# Shaping a Nanobody Interface on a DinB-like Domain from *Pedobacter*

The target is a DinB-like domain-containing protein from *Pedobacter*, possibly one domain of a longer chain. The binder is a nanobody, a single antibody domain that usually makes contact through three loops, CDR1, CDR2 and CDR3. Residues are numbered sequentially along each chain as shown.

Target: MIDFANELRKAYNTDAWHGNNVSTVIASVKVAQAFARPISDAHSIAELVLHLSSWTEEVISRLSGNLPKEPRNGGWPVPFNETEEYWKAIVTEFSQVNEDLLILVKQFSEYQWRAKLFTGPIPTALLSHFELLNGLIQHHAYHAGQIALLSKFKNHE

Starting nanobody: QVQLQESGGGLVQPGGSLRLSCAASGRTFSRNDMSWFRQAPGKEREFVAVASSSRIGTFYADSVQGRFTVSRDDAKNTVYLQMNSLKPEDTAVYYCAIQVYGRGGRGKLYWGQGTQVTVSA

Modelled complex:
């Protein structure tokens, strides 16, 4: 069986095959770029990182056996200010929630990975624990690409 | 649809204290982030404090850190701002804001009408 905890680690903060992991991409972001919205119909980098943290927390809840719901902090939280201190808090939250997820899934047996998620009395889609985690891994890579591109706007001269 | 009502503003001497309240109505808002902003005459509105349910928790602007405390009563959908050691530069209209989350959409801030705080000798 694929080591899904290690696959999450590759996407999150180690050696991703496709390029830079999401943490490395986030670490390259300057605070002035984090809150900018150079594309009016797109989210800022800060909004993308808050989005990642929000959904990672919901994935932890589902992998812990809870009923699927909208993320507690909303799907797309909006930043309250644009200070460097606040940007550091956003980045710290992203790291904390991913470390919590890694702690949770390191304990998973093959049986737990293959088991279906609880979706309530009328299941609408039957996902295993590993399918949900793989979806989050893809989600990290997807938004890392968006963050990387957005971080280049002010540097194209 | 969402209504915010601030109260507790007034005139106070330097070094004094005030407690602001903001009640949210229109629906139940347990777990929504509730925050305080302020606007001095001729200046842009600035962030003061947030009571977030996220891992960020409470967060303060540098100018008020250690002097102001934000807290909330989720049963009353109310956020509070305890302001101690007030300075003349804290003189402003103080606004309450609540972030309301939509599925798939960007969160939105809803604003109260504000309450005046004046710090003068």
């Amino acid at each position: 069986m694929i080591d899904f905890a290690n696959e999450l680690r590759k996407a999150y903060n180690t050696d991703a095959w496709h390029g830079n992991n999401v943490s490395t991409v986030i670490a390259s972001v300057k605070v002035a770029q984090a809150f900018a919205r150079p594309i009016s119909d797109a989210h800022s980098i800060a909004e993308l990182v808050l989005h990642l943290s929000s959904w990672t927390e919901e994935v932890i809840s589902r992998l812990s056996g809870n009923l699927p719901k909208e993320p507690r902090n909303g799907g797309w939280p909006v930043p309250f200010n644009e200070t460097e201190e606040y940007w550091k808090a956003i980045v710290t939250e992203f790291s904390q929630v991913n470390e919590d997820l890694l702690i949770l899934v390191k304990q998973f047996s093959e049986y737990q990975w293959r088991a279906k998620l609880f979706t309530g009395p009328i299941p609408t889609a039957l996902l295993s624990h590993f399918e949900l985690l793989n979806g989050l891994i893809q989600h990290h890579a997807y938004h890392a690409g968006q963050i990387a591109l957005l971080s280049k706007f002010k540097n194209h001269e | 649809q969402v209504q915010l009502q601030e109260s507790g503003g007034g005139l106070v001497q330097p070094g004094g204290s005030l407690r602001l309240s903001c009640a949210a109505s229109g629906r139940t808002f347990s777990r929504n982030d509730m925050s305080w902003f302020r606007q001095a005459p001729g200046k842009e509105r600035e962030f003061v404090a947030v009571a977030s349910s996220s891992r960020i928790g409470t967060f303060y602007a540098d100018s008020v850190q250690g002097r102001f405390t934000v807290s909330r009563d989720d049963a009353k959908n109310t956020v509070y701002l305890q302001m101690n050691s007030l300075k003349p530069e804290d003189t402003a209209v103080y606004y309450c804001a609540i972030q309301v989350y939509g599925r798939g959409g960007r969160g939105k801030l809803y604003w109260g009408q504000g309450t005046q705080v004046t710090v003068s000798a």

## The site

The target surface considered here combines helices with a neighboring loop. The helices offer nonpolar side chains (L50, Y86, A89, I90) among acidic ones (E47, E57, E85, E93, D100). The loop runs through R72, N73, G74, G75, W76, P77, V78 and F80, mixing polar groups with broad nonpolar surfaces. A binder therefore meets grease, negative charge and exposed backbone close together.

The structures and the binding outcomes described here were all computed; none was measured in a laboratory. Each mutant was made from the parent sequence, meaning the best design up to that point, and was compared with it.

## D33→K

D33 lies in CDR1. The parent sequence had no reliably predicted placement on the target, so no contacts could be assigned to this aspartate. The mutation replaced its negative charge with a longer, positively charged side chain.

The mutant was expected to be a weaker binder, and the parent sequence was kept. K33 had no dependable placement either, so the contacts offer no explanation.

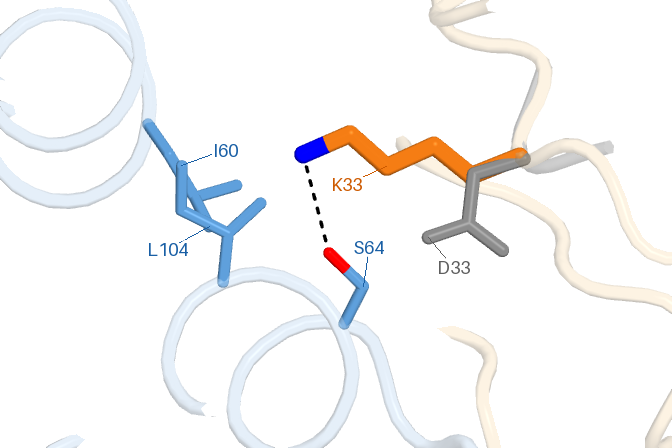
Close-up of D33→K, with the old binder laid onto the new pose: old side chain gray, new one orange, and target residues I60, S64 and L104 blue. Only one of the repeated predictions is pictured each time, with dashes for its possible hydrogen bonds; the discussion ignores those that don't recur across predictions.

## G107→I

G107 sits in CDR3, and its contacts were equally uncertain in the parent sequence. Isoleucine added a bulky, nonpolar side chain where glycine has none.

Predicted binding was reduced, so G107 stayed. The mutant's placement was again unreliable, and no contact could be blamed for the loss.

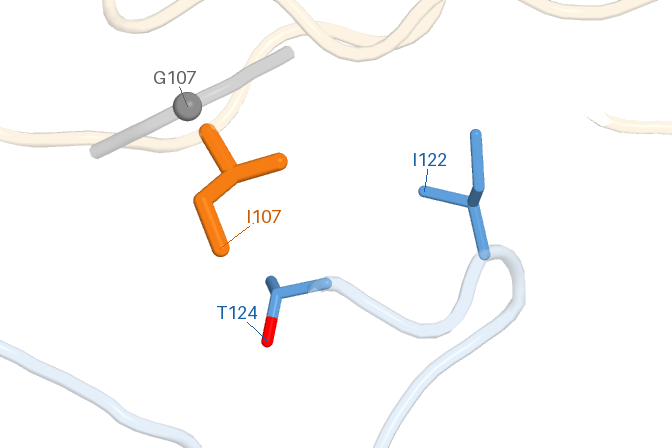
Close-up of G107→I, with the old binder laid onto the new pose and target residues I122 and T124 shown.

## G102→P

G102 is also in CDR3, again without assignable contacts in the parent sequence. The mutation exchanged the most flexible residue for proline, whose ring restricts the backbone.

Predicted binding was greatly improved, and P102 entered the parent sequence. The new residue made no lasting contact with the target, so its benefit was probably indirect. One possibility is that the stiffer residue favored a useful loop shape.

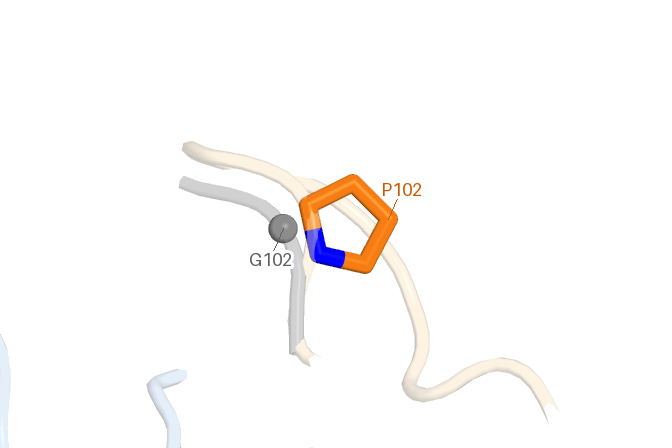
Close-up of G102→P, with no target residue close enough to be drawn.

## G104→N

Two residues further along CDR3, G104 made only a slight contact with the target's W76. Asparagine introduced a polar side chain at this point.

This mutant was expected to be a much weaker binder, and G104 was retained. The nanobody no longer had a reliable placement. The added side chain may have been too large or too polar beside W76.

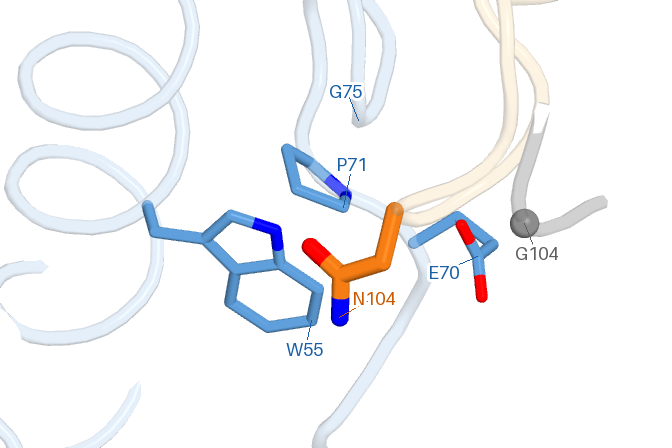
Close-up of G104→N, laid onto the earlier design's pose, with target residues W55, E70, P71 and G75 shown.

## I56→M

I56, in CDR2, rested against Y86, A89, I90 and E93 on the target's helices. Methionine is also nonpolar, but its side chain is longer and more flexible.

Predicted binding was sharply reduced, and I56 remained. M56 still touched A89, I90 and E93 but lost Y86. Nearby, the binder's R55 exchanged its salt bridge with E57 for one with E93, and its contact with V97 for one with Q96. The poorer fit against Y86 may have contributed, although similar hydrophobicity was clearly not enough.

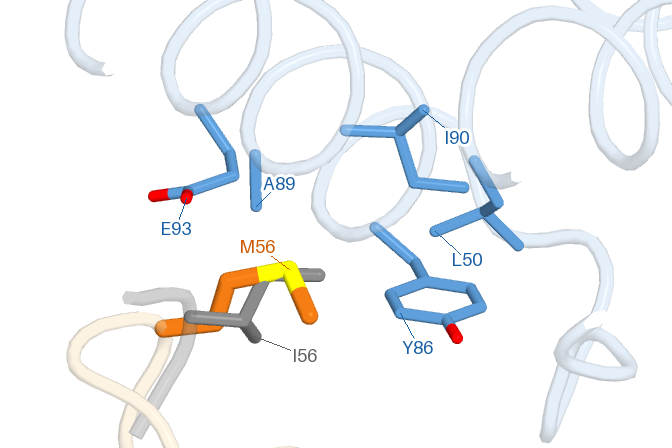
Close-up of I56→M with target residues L50, Y86, A89, I90 and E93.

## S53→K

S53 in CDR2 formed a hydrogen bond to the target's R72 through its own backbone and another to N73. Lysine brought a longer side chain and a positive charge.

The mutant was expected to be a stronger binder, and K53 joined the parent sequence. Yet both hydrogen bonds disappeared, leaving only a light contact with N73. The listed contacts do not explain the gain.

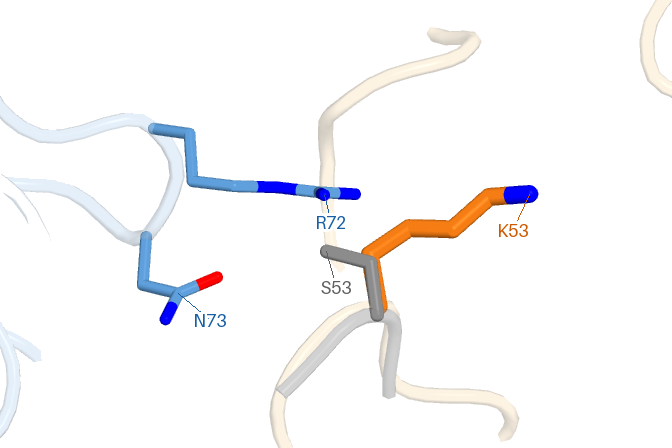
Close-up of S53→K with target residues R72 and N73.

## F59→L and L109→K

Two mutations were made together. F59 in CDR2 lay against E85, Y86 and A89, while L109 in CDR3 covered part of F80. The first replaced an aromatic ring with a smaller nonpolar side chain; the second replaced a nonpolar side chain with a charged one.

Predicted binding fell heavily, and neither mutation was kept. Neither new residue had a dependable placement. Placing a charge against F80 is a plausible cause, but the pair does not show which mutation did the harm.

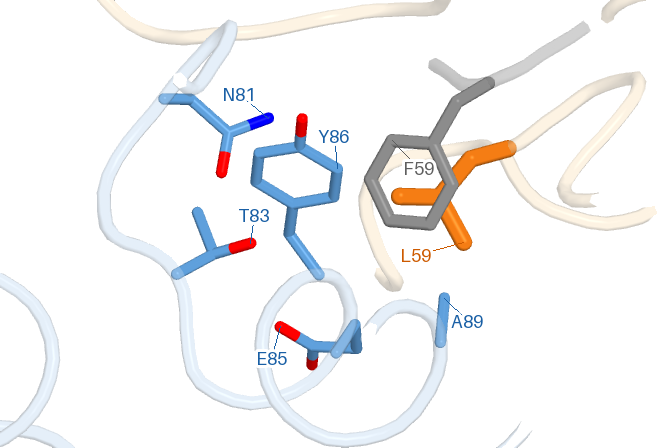
Close-up of F59→L with target residues N81, T83, E85, Y86 and A89.

## G105→E

G105 in CDR3 touched W76 only lightly. Glutamate gave this position a side chain and a negative charge.

Predicted binding was improved, and E105 was carried forward. Its contact with W76 was as slight as before, so nothing in the interface accounts for the improvement.

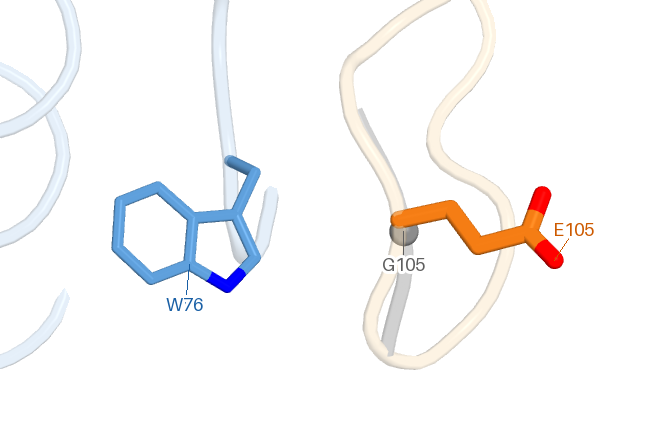
Close-up of G105→E with target residue W76.

## G107→T

G107 now had a defined role: its backbone formed a hydrogen bond with the backbone of W76. Threonine added a modest, branched, partly polar side chain.

A much weaker binder was expected, and the parent sequence again kept G107. The mutant lost its reliable placement, and with it the assigned hydrogen bond. There may be little room for a side chain here, an inference that also fits the earlier isoleucine result.

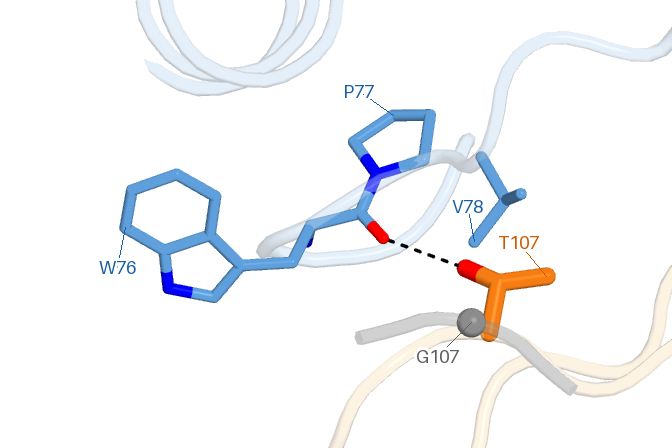
Close-up of G107→T with target residues W76, P77 and V78.

## S54→R and L109→F

This mutant also carried two mutations. The binder's S54, in CDR2, lightly touched N73 and E93, and L109 rested on F80. Arginine supplied length and positive charge; phenylalanine supplied an aromatic ring.

The double mutant was expected to be a stronger binder, and both changes entered the parent sequence. R54 formed a salt bridge with E93 and hydrogen bonds to the target's S54 and to the backbones of L50 and N73. It also lay against L50, N73 and E93. F109 kept F80 and added V78. Both sets of contacts suit their surroundings, but this result alone cannot divide the credit.

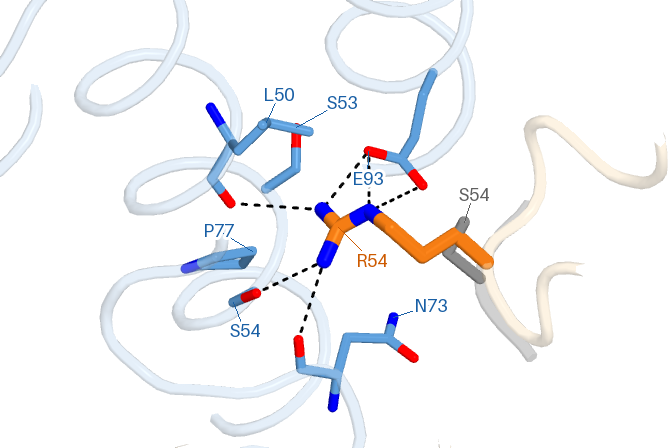
Close-up of S54→R with target residues L50, S53, S54, N73, P77 and E93.

## V50→F and Y101→H

V50 in CDR2 lay against F80, while Y101 in CDR3 covered N73, G74 and P77. One mutation enlarged a nonpolar side chain; the other replaced a tyrosine with the smaller, more polar histidine.

Predicted binding was much reduced, and both original residues stayed. F50 still met F80. H101 kept its three neighbors and even gained a hydrogen bond to the backbone of N73, while Q99 gained contact with P77. However, R54 lost its contacts with L50 and the target's S54. That disturbance may have mattered, but the two mutations cannot be separated.

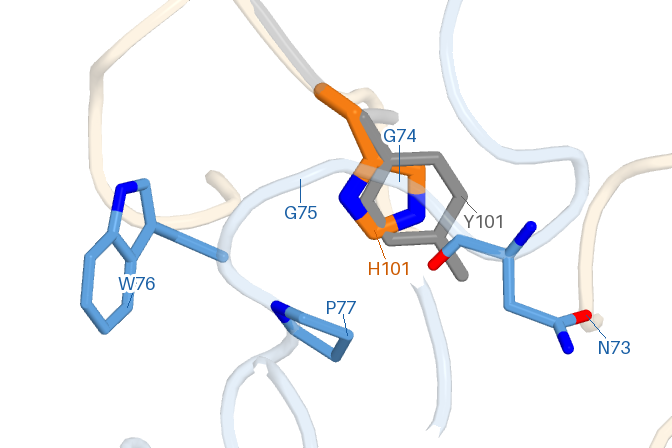
Close-up of Y101→H with target residues N73, G74, G75, W76 and P77.

## R54→F

R54 alone was changed next. It held the salt bridge with E93, the hydrogen bonds to the target's S54 and to the backbones of L50 and N73, and close contacts with L50, N73 and E93. Phenylalanine offered bulk without charge.

The mutant was expected to be a far weaker binder, so R54 was kept. F54 reached L50, Y86 and E93 but replaced none of the polar links, and I56 lost its contact with I90. An uncharged ring probably could not make up for the missing salt bridge and hydrogen bonds.

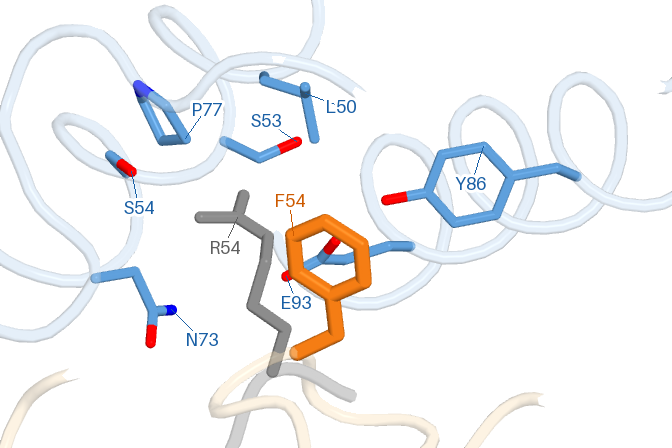
Close-up of R54→F with target residues L50, S53, S54, N73, P77, Y86 and E93.

## R54→K and R106→M

Here R54 was changed to another positively charged residue, alongside a mutation at R106 in CDR3. R106 formed a salt bridge with E47 and lay against R37, H43, E47 and V78, despite the like charge of nearby R37. Methionine removed its charge.

Predicted binding dropped steeply, and both arginines remained. K54 touched N73, P77 and E93 without the earlier salt bridge or hydrogen bonds. M106 met H43, E47, W76 and V78, but could not form a salt bridge. R55 lost its backbone hydrogen bond to E93, and I56 lost I90 and E93. Lost polar links are a likely factor, though their separate costs are unknown.

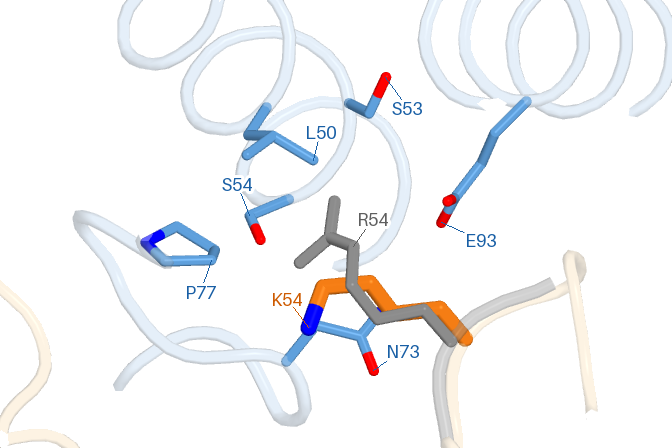
Close-up of R54→K with target residues L50, S53, S54, N73, P77 and E93.

## F109→D

F109 was then tested by itself. Its ring rested on V78 and F80; aspartate is smaller and negatively charged.

A much weaker binder was expected, and F109 stayed. D109 had no reliable placement. A charged side chain is probably a poor match for this nonpolar patch.

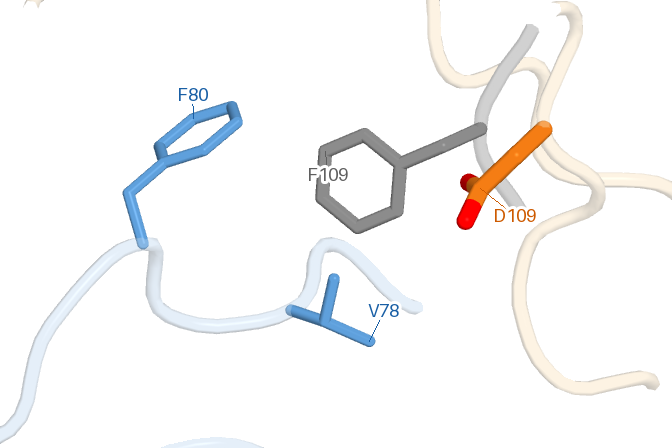
Close-up of F109→D with target residues V78 and F80.

## G104→V and R106→K

These two CDR3 mutations were made together. G104 lightly touched W76, and R106 had the contacts described above. Valine added nonpolar bulk, while lysine preserved the positive charge.

Predicted binding was reduced, and the parent sequence was left unchanged. V104 still only grazed W76. K106 kept the salt bridge with E47 and its contact with H43, but no longer lay against R37 or V78. That lost coverage may have contributed, although valine's effect cannot be excluded.

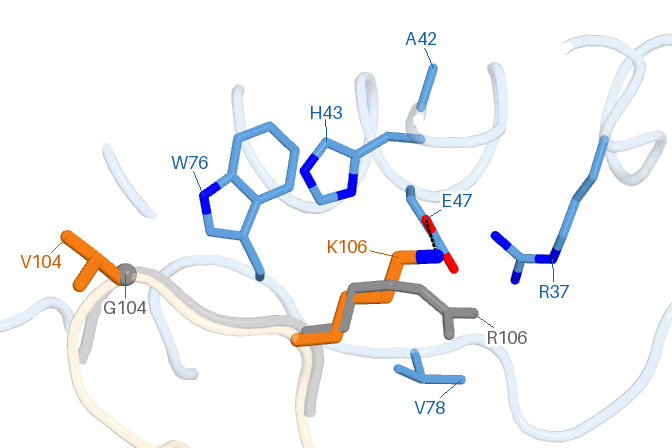
Close-up of R106→K and G104→V with target residues R37, A42, H43, E47, W76 and V78.

## The final design

The overall best design was the last parent sequence, carrying S53→K, S54→R, G102→P, G105→E and L109→F. It was expected to be a far stronger binder than the starting nanobody, with a confidently predicted interface.

Final nanobody: QVQLQESGGGLVQPGGSLRLSCAASGRTFSRNDMSWFRQAPGKEREFVAVASKRRIGTFYADSVQGRFTVSRDDAKNTVYLQMNSLKPEDTAVYYCAIQVYPRGERGKFYWGQGTQVTVSA

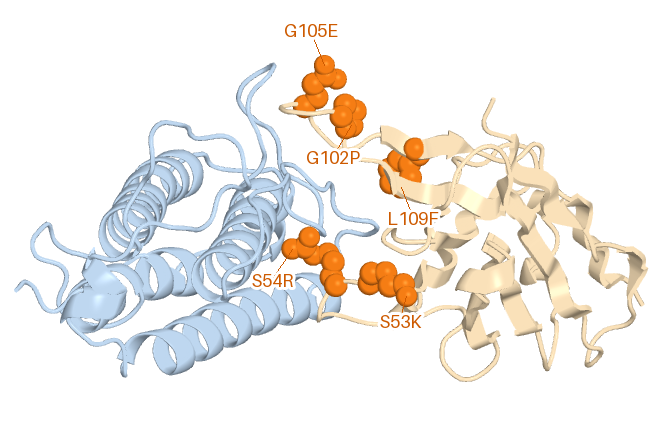
The whole final complex, with the target pale blue, the binder pale orange, and the side chains that differ from the start shown as orange spheres.

## What this target wants from a binder

The predictions favor a nonpolar CDR3 residue at position 109, facing V78 and F80. Leucine served and phenylalanine was kept, while aspartate alone was strongly unfavorable. In CDR2, I56 suits the helical surface around Y86, A89 and I90, and even methionine was a poor substitute. F59 appears useful beside E85 and Y86, but it was tested only together with another mutation.

Positive charge belongs opposite the acidic residues. R54 is best supported: it joins E93 to the nearby loop, and phenylalanine could not replace it. Lysine also fared badly there, though alongside R106→M. R106 pairs with E47, R103 with E70, and R55 with E57 and D100; the evidence at R106 comes only from paired mutations, and R55 and R103 were never changed.

Glycine is favored at 107, where the backbone meets W76 and both larger residues fared worse. It also looks preferable at 104, although valine was tested only in a pair. P102, K53 and E105 deserve keeping for their predicted benefit, even though their contacts do not explain it. Above all, the predictions advise against putting charge on the V78 and F80 patch, adding side chains at G107, or giving up R54's polar links for nonpolar bulk.